Redesigning a nanobody against a putative redox protein from Bacillota

The nanobody covers a mostly helical patch on its target, a putative redox protein from Bacillota. One stretch of this surface presents an aspartate and a lysine alongside the nonpolar side chains of isoleucine and methionine. Another, farther along the chain, contributes arginine, histidine, leucine and tyrosine.

Target sequence: MKANLSWDGKMGFTATGDSGHAIKMDVSAEAGGSDSGVRPLELLLHALGGCSGADVASILRKMQQKVEKFSIELDGTRAEEHPKRITQVHMIFRVAGHDIDPERVRHAVELSLTKYCSVAASLNATITHEVIVE

Starting nanobody: QVKLQQSGGGLVQPGGSLRLSCAASESILPFAFMGWYRQAPGNQRELVATIFHDDATNYADSVKGRFTISRDNAKNTVYLQMNNLEPGDTAVYYCNLDEGDFAVDGEDYWGQGTQVTVSS

In silico complex, binder last:
């Protein structure tokens, strides 16, 4: 897989990958950027939520769960010393629908985070989760 | 590209049994989800059974206790054992292998279909 980043002349970049969809990244004006895009570290949380979320949605469909609403909250804890990496991510999976079985939702999340999510496997962070069926 | 070859269908009387096979041209280990679907004339294709990478299973309510999905990784084959068959089980059955790689554009593959007919 490949990616290409084009510099905006300050501290921002427009990135494209194999899918052909673009993302703008930038930093704050105080840091010398234009505040015109997502922050680079935010993309790790977006990628983790997006990858695991797609896994869970697909697994729940294959478990014949009638999901009507689905969201994921992520909270990343950072080290105090440089490079201030994300050391832990806590994830809250919220699922609502018709006759949802909470055990099947927990199973889907566990399958994703331990077996299928390549983003989770690529992060050097402890990932914890909880499931809320509403 | 993975190719799926199905076999094992046919005509059977109510209460009878059939075993469907779905042989893959390559290893099935890369697939997160393996399943059987069926489609009766005039109906939408419906999920019948799924086996996950960790060997957990799910079955449609209409087939629970009668059908069993399994796999043999050494033979690259997925099976559906169908017992106590009913006329309502009459359909074309399709196997599906799904990579489940949603971090990128993962692929899924379908077998050619196998007719199962339960006489009434």

All structures and outcomes here are computed, and none has been checked by experiment. Residues are numbered sequentially along each chain, without an antibody numbering scheme. Each round makes its swaps in the best design so far and is judged against that design.

Round 1. The swap is D54→E in the binder's CDR2, where the aspartate hydrogen-bonds to target H107 and rests against target L111. The change is predicted to be neutral and is not kept. The glutamate finds no steady partner, and binder T50 leaves target K62, while binder H53 reaches target K115. The original contacts at position 54 may contribute little, or the shifts nearby may offset their loss.

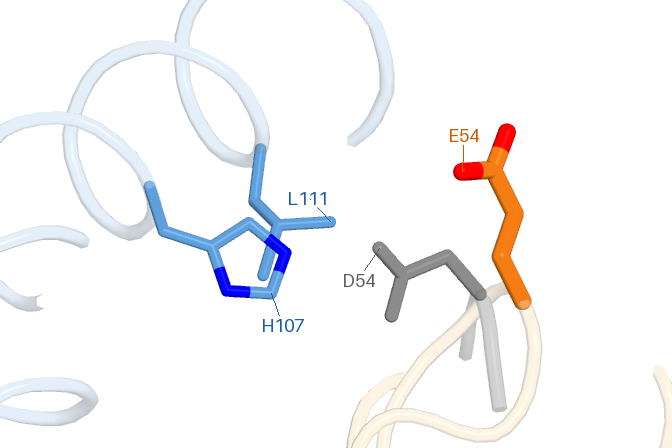
The swap D54→E beside target H107 and L111, with the old side chain in gray, the new one in orange and target residues in blue. In every panel, a dashed line is a polar contact in that particular model; the discussion ignores those that don't recur across predictions.

Round 2. F33→D puts a small acid in place of a CDR1 ring that lies against target I59, K62 and Y116. This is predicted to be harmless, but it brings no advance, so F33 stays. The aspartate touches and hydrogen-bonds to target Y116, which loses its bonds to the binder backbone at A32 and H53. Meanwhile binder H53 meets target L111 and K115, and binder D101 bonds to target S118. These new contacts plausibly make up for the missing ring.

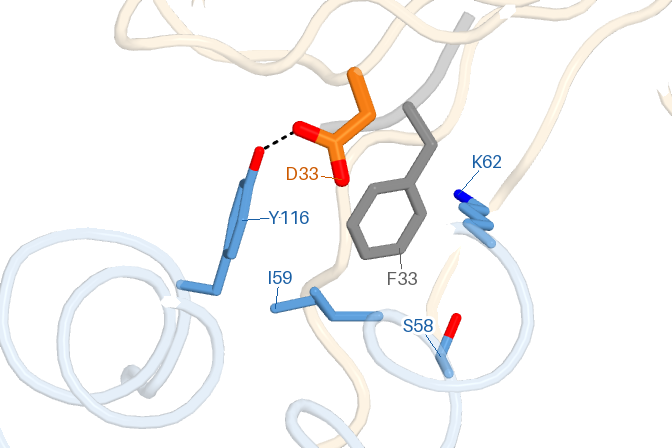
F33→D, with target S58, I59, K62 and Y116.

Round 3. T50→Y and N58→I are made together in CDR2. The threonine lies against target K62, while the asparagine touches target M63 and hydrogen-bonds to Q64, R104 and the backbone of K62. The pair is predicted to destabilize the complex and is dropped. The tyrosine still meets target K62, but the isoleucine retains only the contact with M63. Target K62 gains a bond from binder N96 while parting from binder L47 and F52, and binder D54 loses its bond to target H107. Added bulk may unsettle the neighbors, though neither swap can be blamed alone.

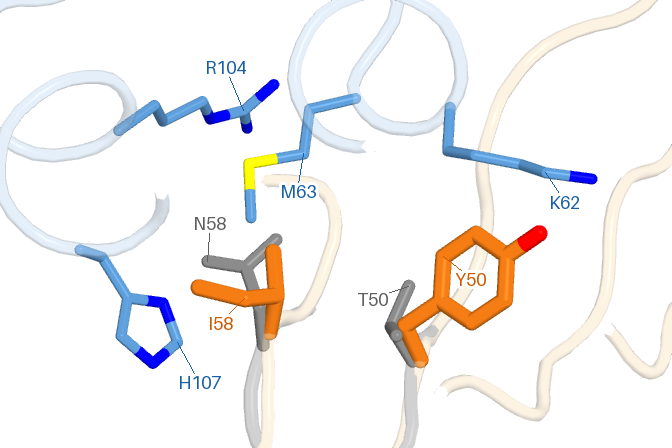
T50→Y and N58→I near target K62, M63, R104 and H107, with the old binder superimposed on the new pose.

Round 4. T50→E replaces the threonine that touches target K62 with a longer, negatively charged side chain. The result is a large predicted loss, and T50 remains. The variant cannot be placed reliably on the target, so its contacts are unknown. An acid beside a lysine looks attractive, but there may be too little room to form a salt bridge that repays the cost of burying a charge.

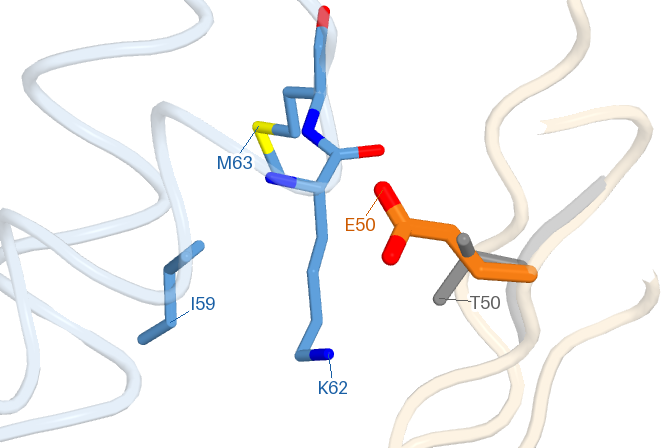
T50→E near target I59, K62 and M63, with the variant superimposed on the earlier design's pose.

Round 5. F33→Y and F52→Y each add a hydroxyl to a binder ring. Both phenylalanines touch target I59 and K62, with the first also reaching Y116 and the second M63 and L111. Together the swaps are predicted to be harmful, and neither is kept. The tyrosines preserve most of this packing, but binder Y52 no longer meets target K62, and binder L47 and N58 let go of target Q64. One or both hydroxyls may fit poorly against this largely nonpolar patch.

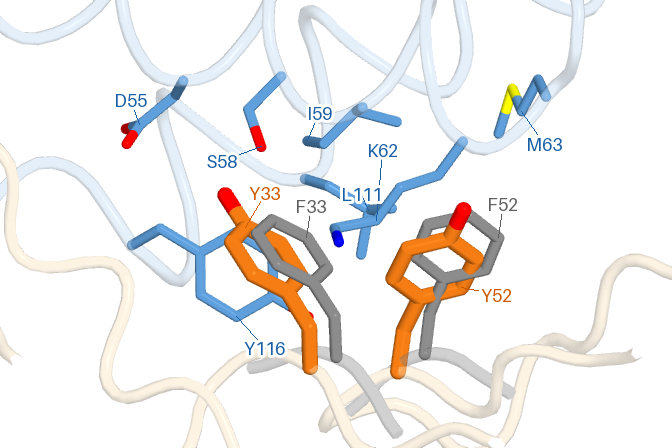
F33→Y and F52→Y among target I59, K62, M63, L111 and Y116.

Round 6. This round combines N58→M with Y59→W. The asparagine bonds to target Q64, R104 and the K62 backbone and touches M63, whereas the tyrosine only grazes Q64. The combination is predicted to be deleterious and is set aside. No dependable arrangement of the complex emerges, so contacts cannot explain the result. Both replacements are larger, which makes crowding one possibility.

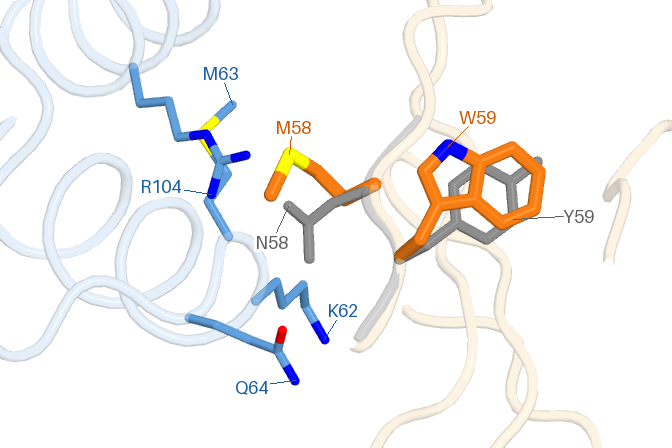
N58→M and Y59→W, with target K62, M63, Q64 and R104.

Round 7. F33→Q exchanges the ring lying against target I59, K62 and Y116 for a flexible amide. A predicted loss follows, and the phenylalanine stays. The glutamine bonds to target K62 and touches Y116, but does not reach I59. Binder A32 parts from target Y116, while binder H53 and D101 gain contacts. Aspartate also gives up the ring and causes similar shifts without a penalty, so the contacts do not readily explain the difference.

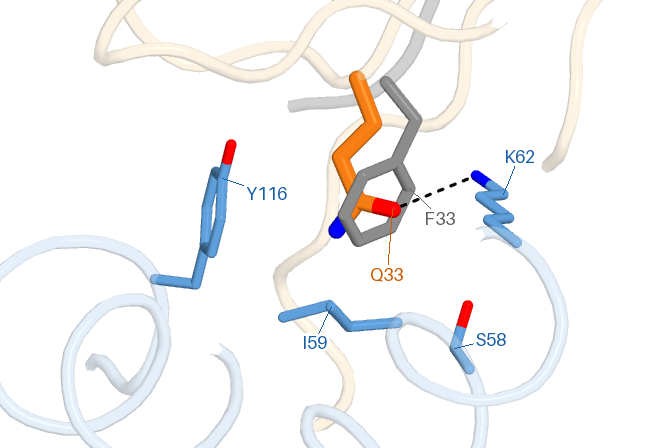
F33→Q, with target S58, I59, K62 and Y116.

Round 8. The swaps are F52→V and D54→N. The phenylalanine sits against target I59, K62, M63 and L111, and the aspartate bonds to target H107 and touches L111. The pair is predicted to destabilize the complex severely and is discarded. The binder's placement becomes too uncertain to assign contacts. A short, branched valine might leave a gap, or the lost charge might matter, but this round cannot separate the two.

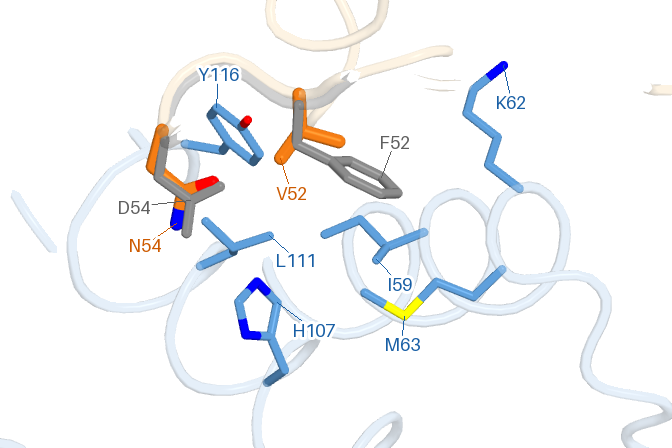
F52→V and D54→N near target I59, K62, M63, H107 and L111, with the variant superimposed on the earlier design's pose.

Round 9. In CDR3, F102→L replaces a ring that covers target A54, D55 and S58. The swap is predicted to make little difference, and F102 is retained. The leucine touches only target A54, which suggests that the ring's wider reach adds little here.

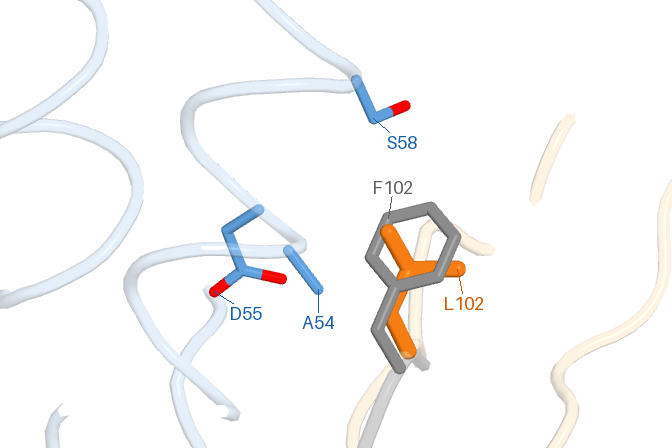
F102→L, with target A54, D55 and S58.

Round 10. A32→R in CDR1 comes with F52→L in CDR2. The alanine touches target Y116 and bonds to it through its own backbone, and the phenylalanine contacts target I59, K62, M63 and L111. The pair is predicted to be beneficial, and both swaps enter the best design so far. The arginine forms a salt bridge with target D55, lies against Y116 and bonds to that residue's backbone. The leucine touches only target M63. Binder T50 takes over from N58 in bonding to the target K62 backbone, the backbone of binder T57 bonds to target R104, and that of binder H53 releases target Y116. The new charge pair is an appealing explanation, but the smaller leucine may also help the binder settle, and neither swap is tested alone.

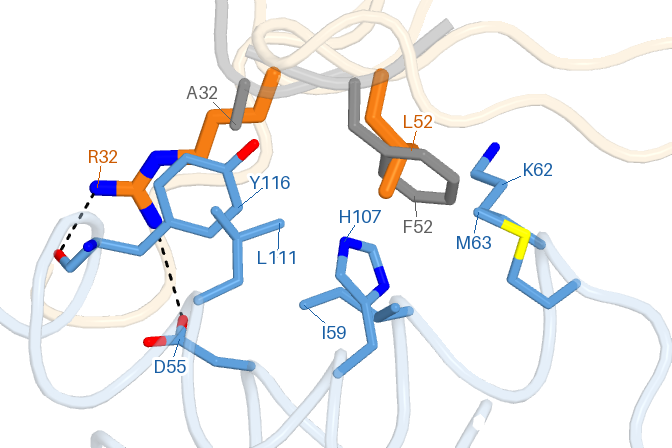
A32→R and F52→L among target D55, I59, K62, M63, L111 and Y116.

Round 11. N58→W puts a large aromatic side chain where asparagine now touches target M63 and bonds to Q64 and R104. It is predicted to be harmful and is not carried forward. The tryptophan lies against those same target residues and bonds to the M63 backbone. However, binder Y37, L47 and T50 all lose interactions with target K62. The ring probably makes its own contacts at the expense of the fit around that lysine.

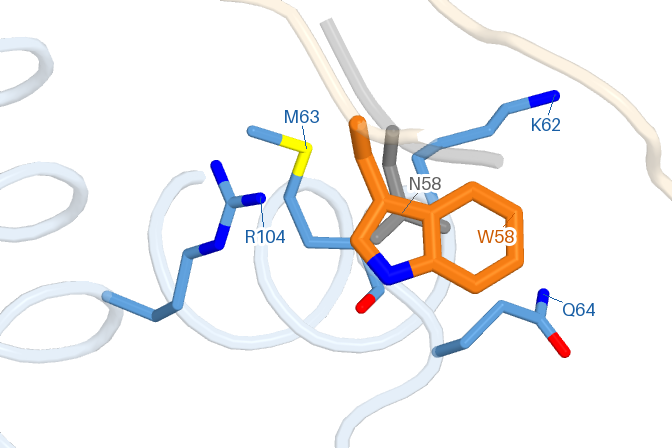
N58→W, with target K62, M63, Q64 and R104.

Round 12. A56→V in CDR2 is paired with G100→E in CDR3. The alanine only brushes target M63 and H107, and the glycine scarcely reaches target D55. This pair is predicted to be strongly deleterious, so both are dropped. Yet the valine rests against target M63 and H107, the glutamate bonds to target S58 and forms a salt bridge with K62, and the backbone of binder R32 bonds to target Y116. These added contacts do not explain the loss. One possible hidden cost is strain, since glycine permits loop shapes that other residues resist.

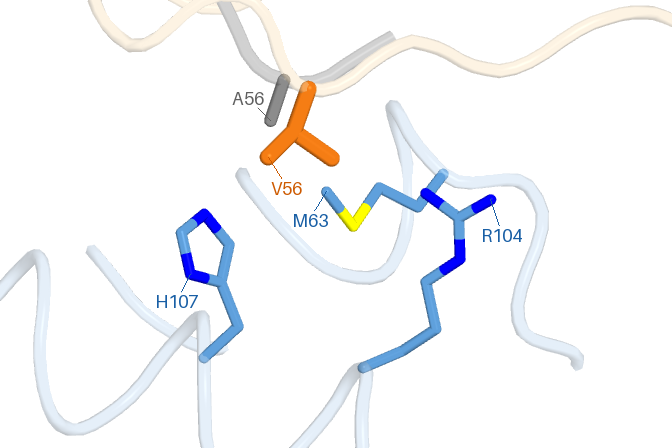
A56→V, with target M63, R104 and H107.

Round 13. N58→G removes the side chain that touches target M63 and bonds to Q64 and R104. The swap is predicted to stabilize the complex and joins R32 and L52 in the best design so far. The glycine only skims target K62, M63 and R104, and binder L47 leaves target Q64, but binder T50 now nestles against target K62 and M63. Freeing space probably lets this part of the binder sit closer. That reading agrees with the predicted losses for every variant carrying a larger residue at position 58.

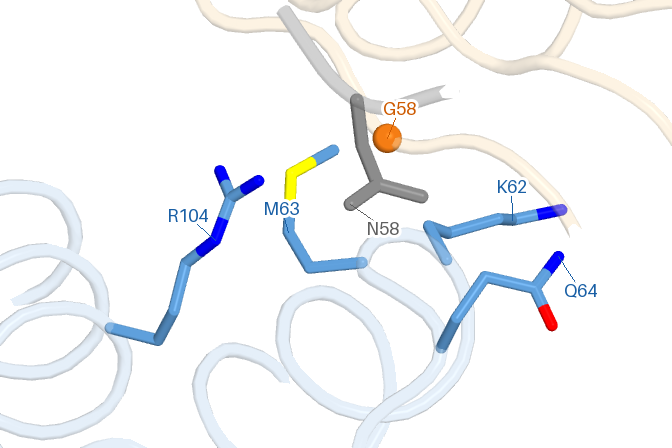
N58→G, with target K62, M63, Q64 and R104.

Round 14. A56→V is now made alone, at the alanine that lightly brushes target M63 and H107. It is predicted to be neutral, and A56 stays. The valine rests against target H107, apparently to little benefit. This points to G100→E, or its combination with the valine, as the likely trouble in round 12, although position 58 has changed in between.

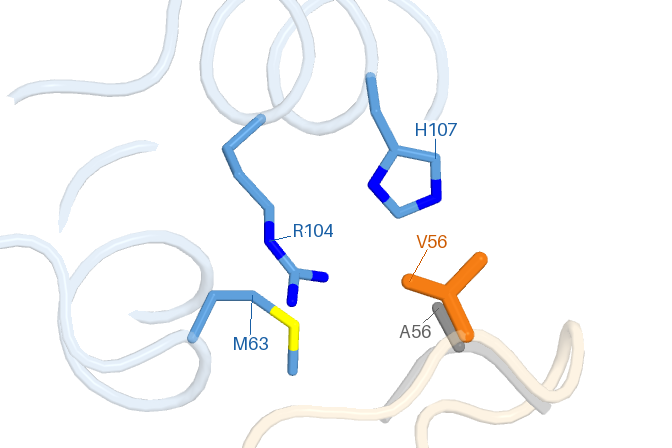
A56→V beside target M63, R104 and H107.

Round 15. H53→S shrinks a CDR2 residue that both touches and hydrogen-bonds to target Y116. The change is predicted to be harmless but no help, and it is not adopted. Serine keeps a hydrogen bond to the tyrosine while giving up the packing, so a small polar group may be enough here.

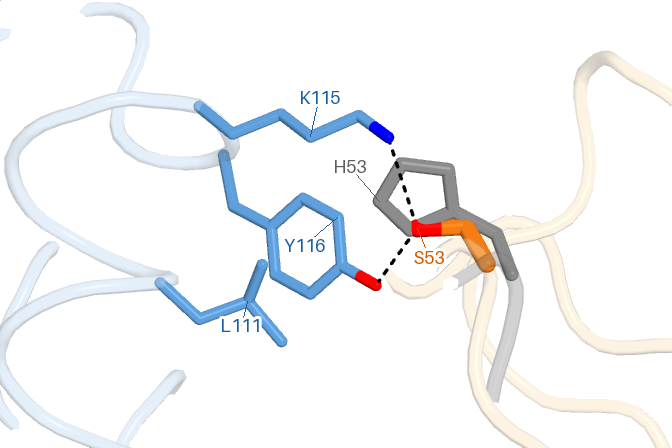
H53→S, with target L111, K115 and Y116.

The best design overall comes from round 13 and carries A32→R, F52→L and N58→G. It represents a large predicted gain over the starting nanobody, although its interface is modelled with only moderate confidence.

Final nanobody: QVKLQQSGGGLVQPGGSLRLSCAASESILPFRFMGWYRQAPGNQRELVATILHDDATGYADSVKGRFTISRDNAKNTVYLQMNNLEPGDTAVYYCNLDEGDFAVDGEDYWGQGTQVTVSS

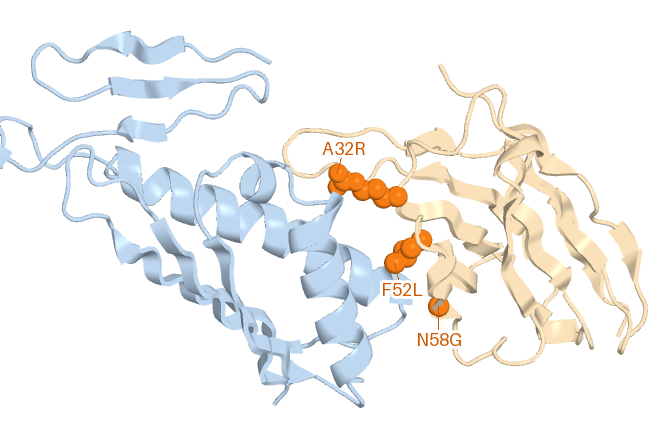
The whole final complex, with the target in pale blue, the binder in pale orange and side chains that differ from the start as orange spheres.

The predictions favor a binder that fits closely around target K62 and M63. Binder F33, Y37, L47 and T50 surround the lysine, while T50 and L52 meet the methionine. This region appears to suit a compact threonine at position 50 and glycine at 58. Arginine at binder position 32, reaching target D55 and Y116, is favored in combination with the nonpolar leucine at 52. Phenylalanine serves at position 33, where aspartate is also tolerated but glutamine is not.

Elsewhere the predictions allow more freedom. Binder position 53 can bond to target Y116 with histidine or serine, position 54 accepts either acid, and position 102 takes phenylalanine or leucine. They argue against bulk at binder position 58, glutamate at 50 and probably at 100, tyrosines at both 33 and 52, and valine at 52 paired with asparagine at 54. On this surface, they favor preserving the fit around target K62 over adding contacts or opposite charges for their own sake.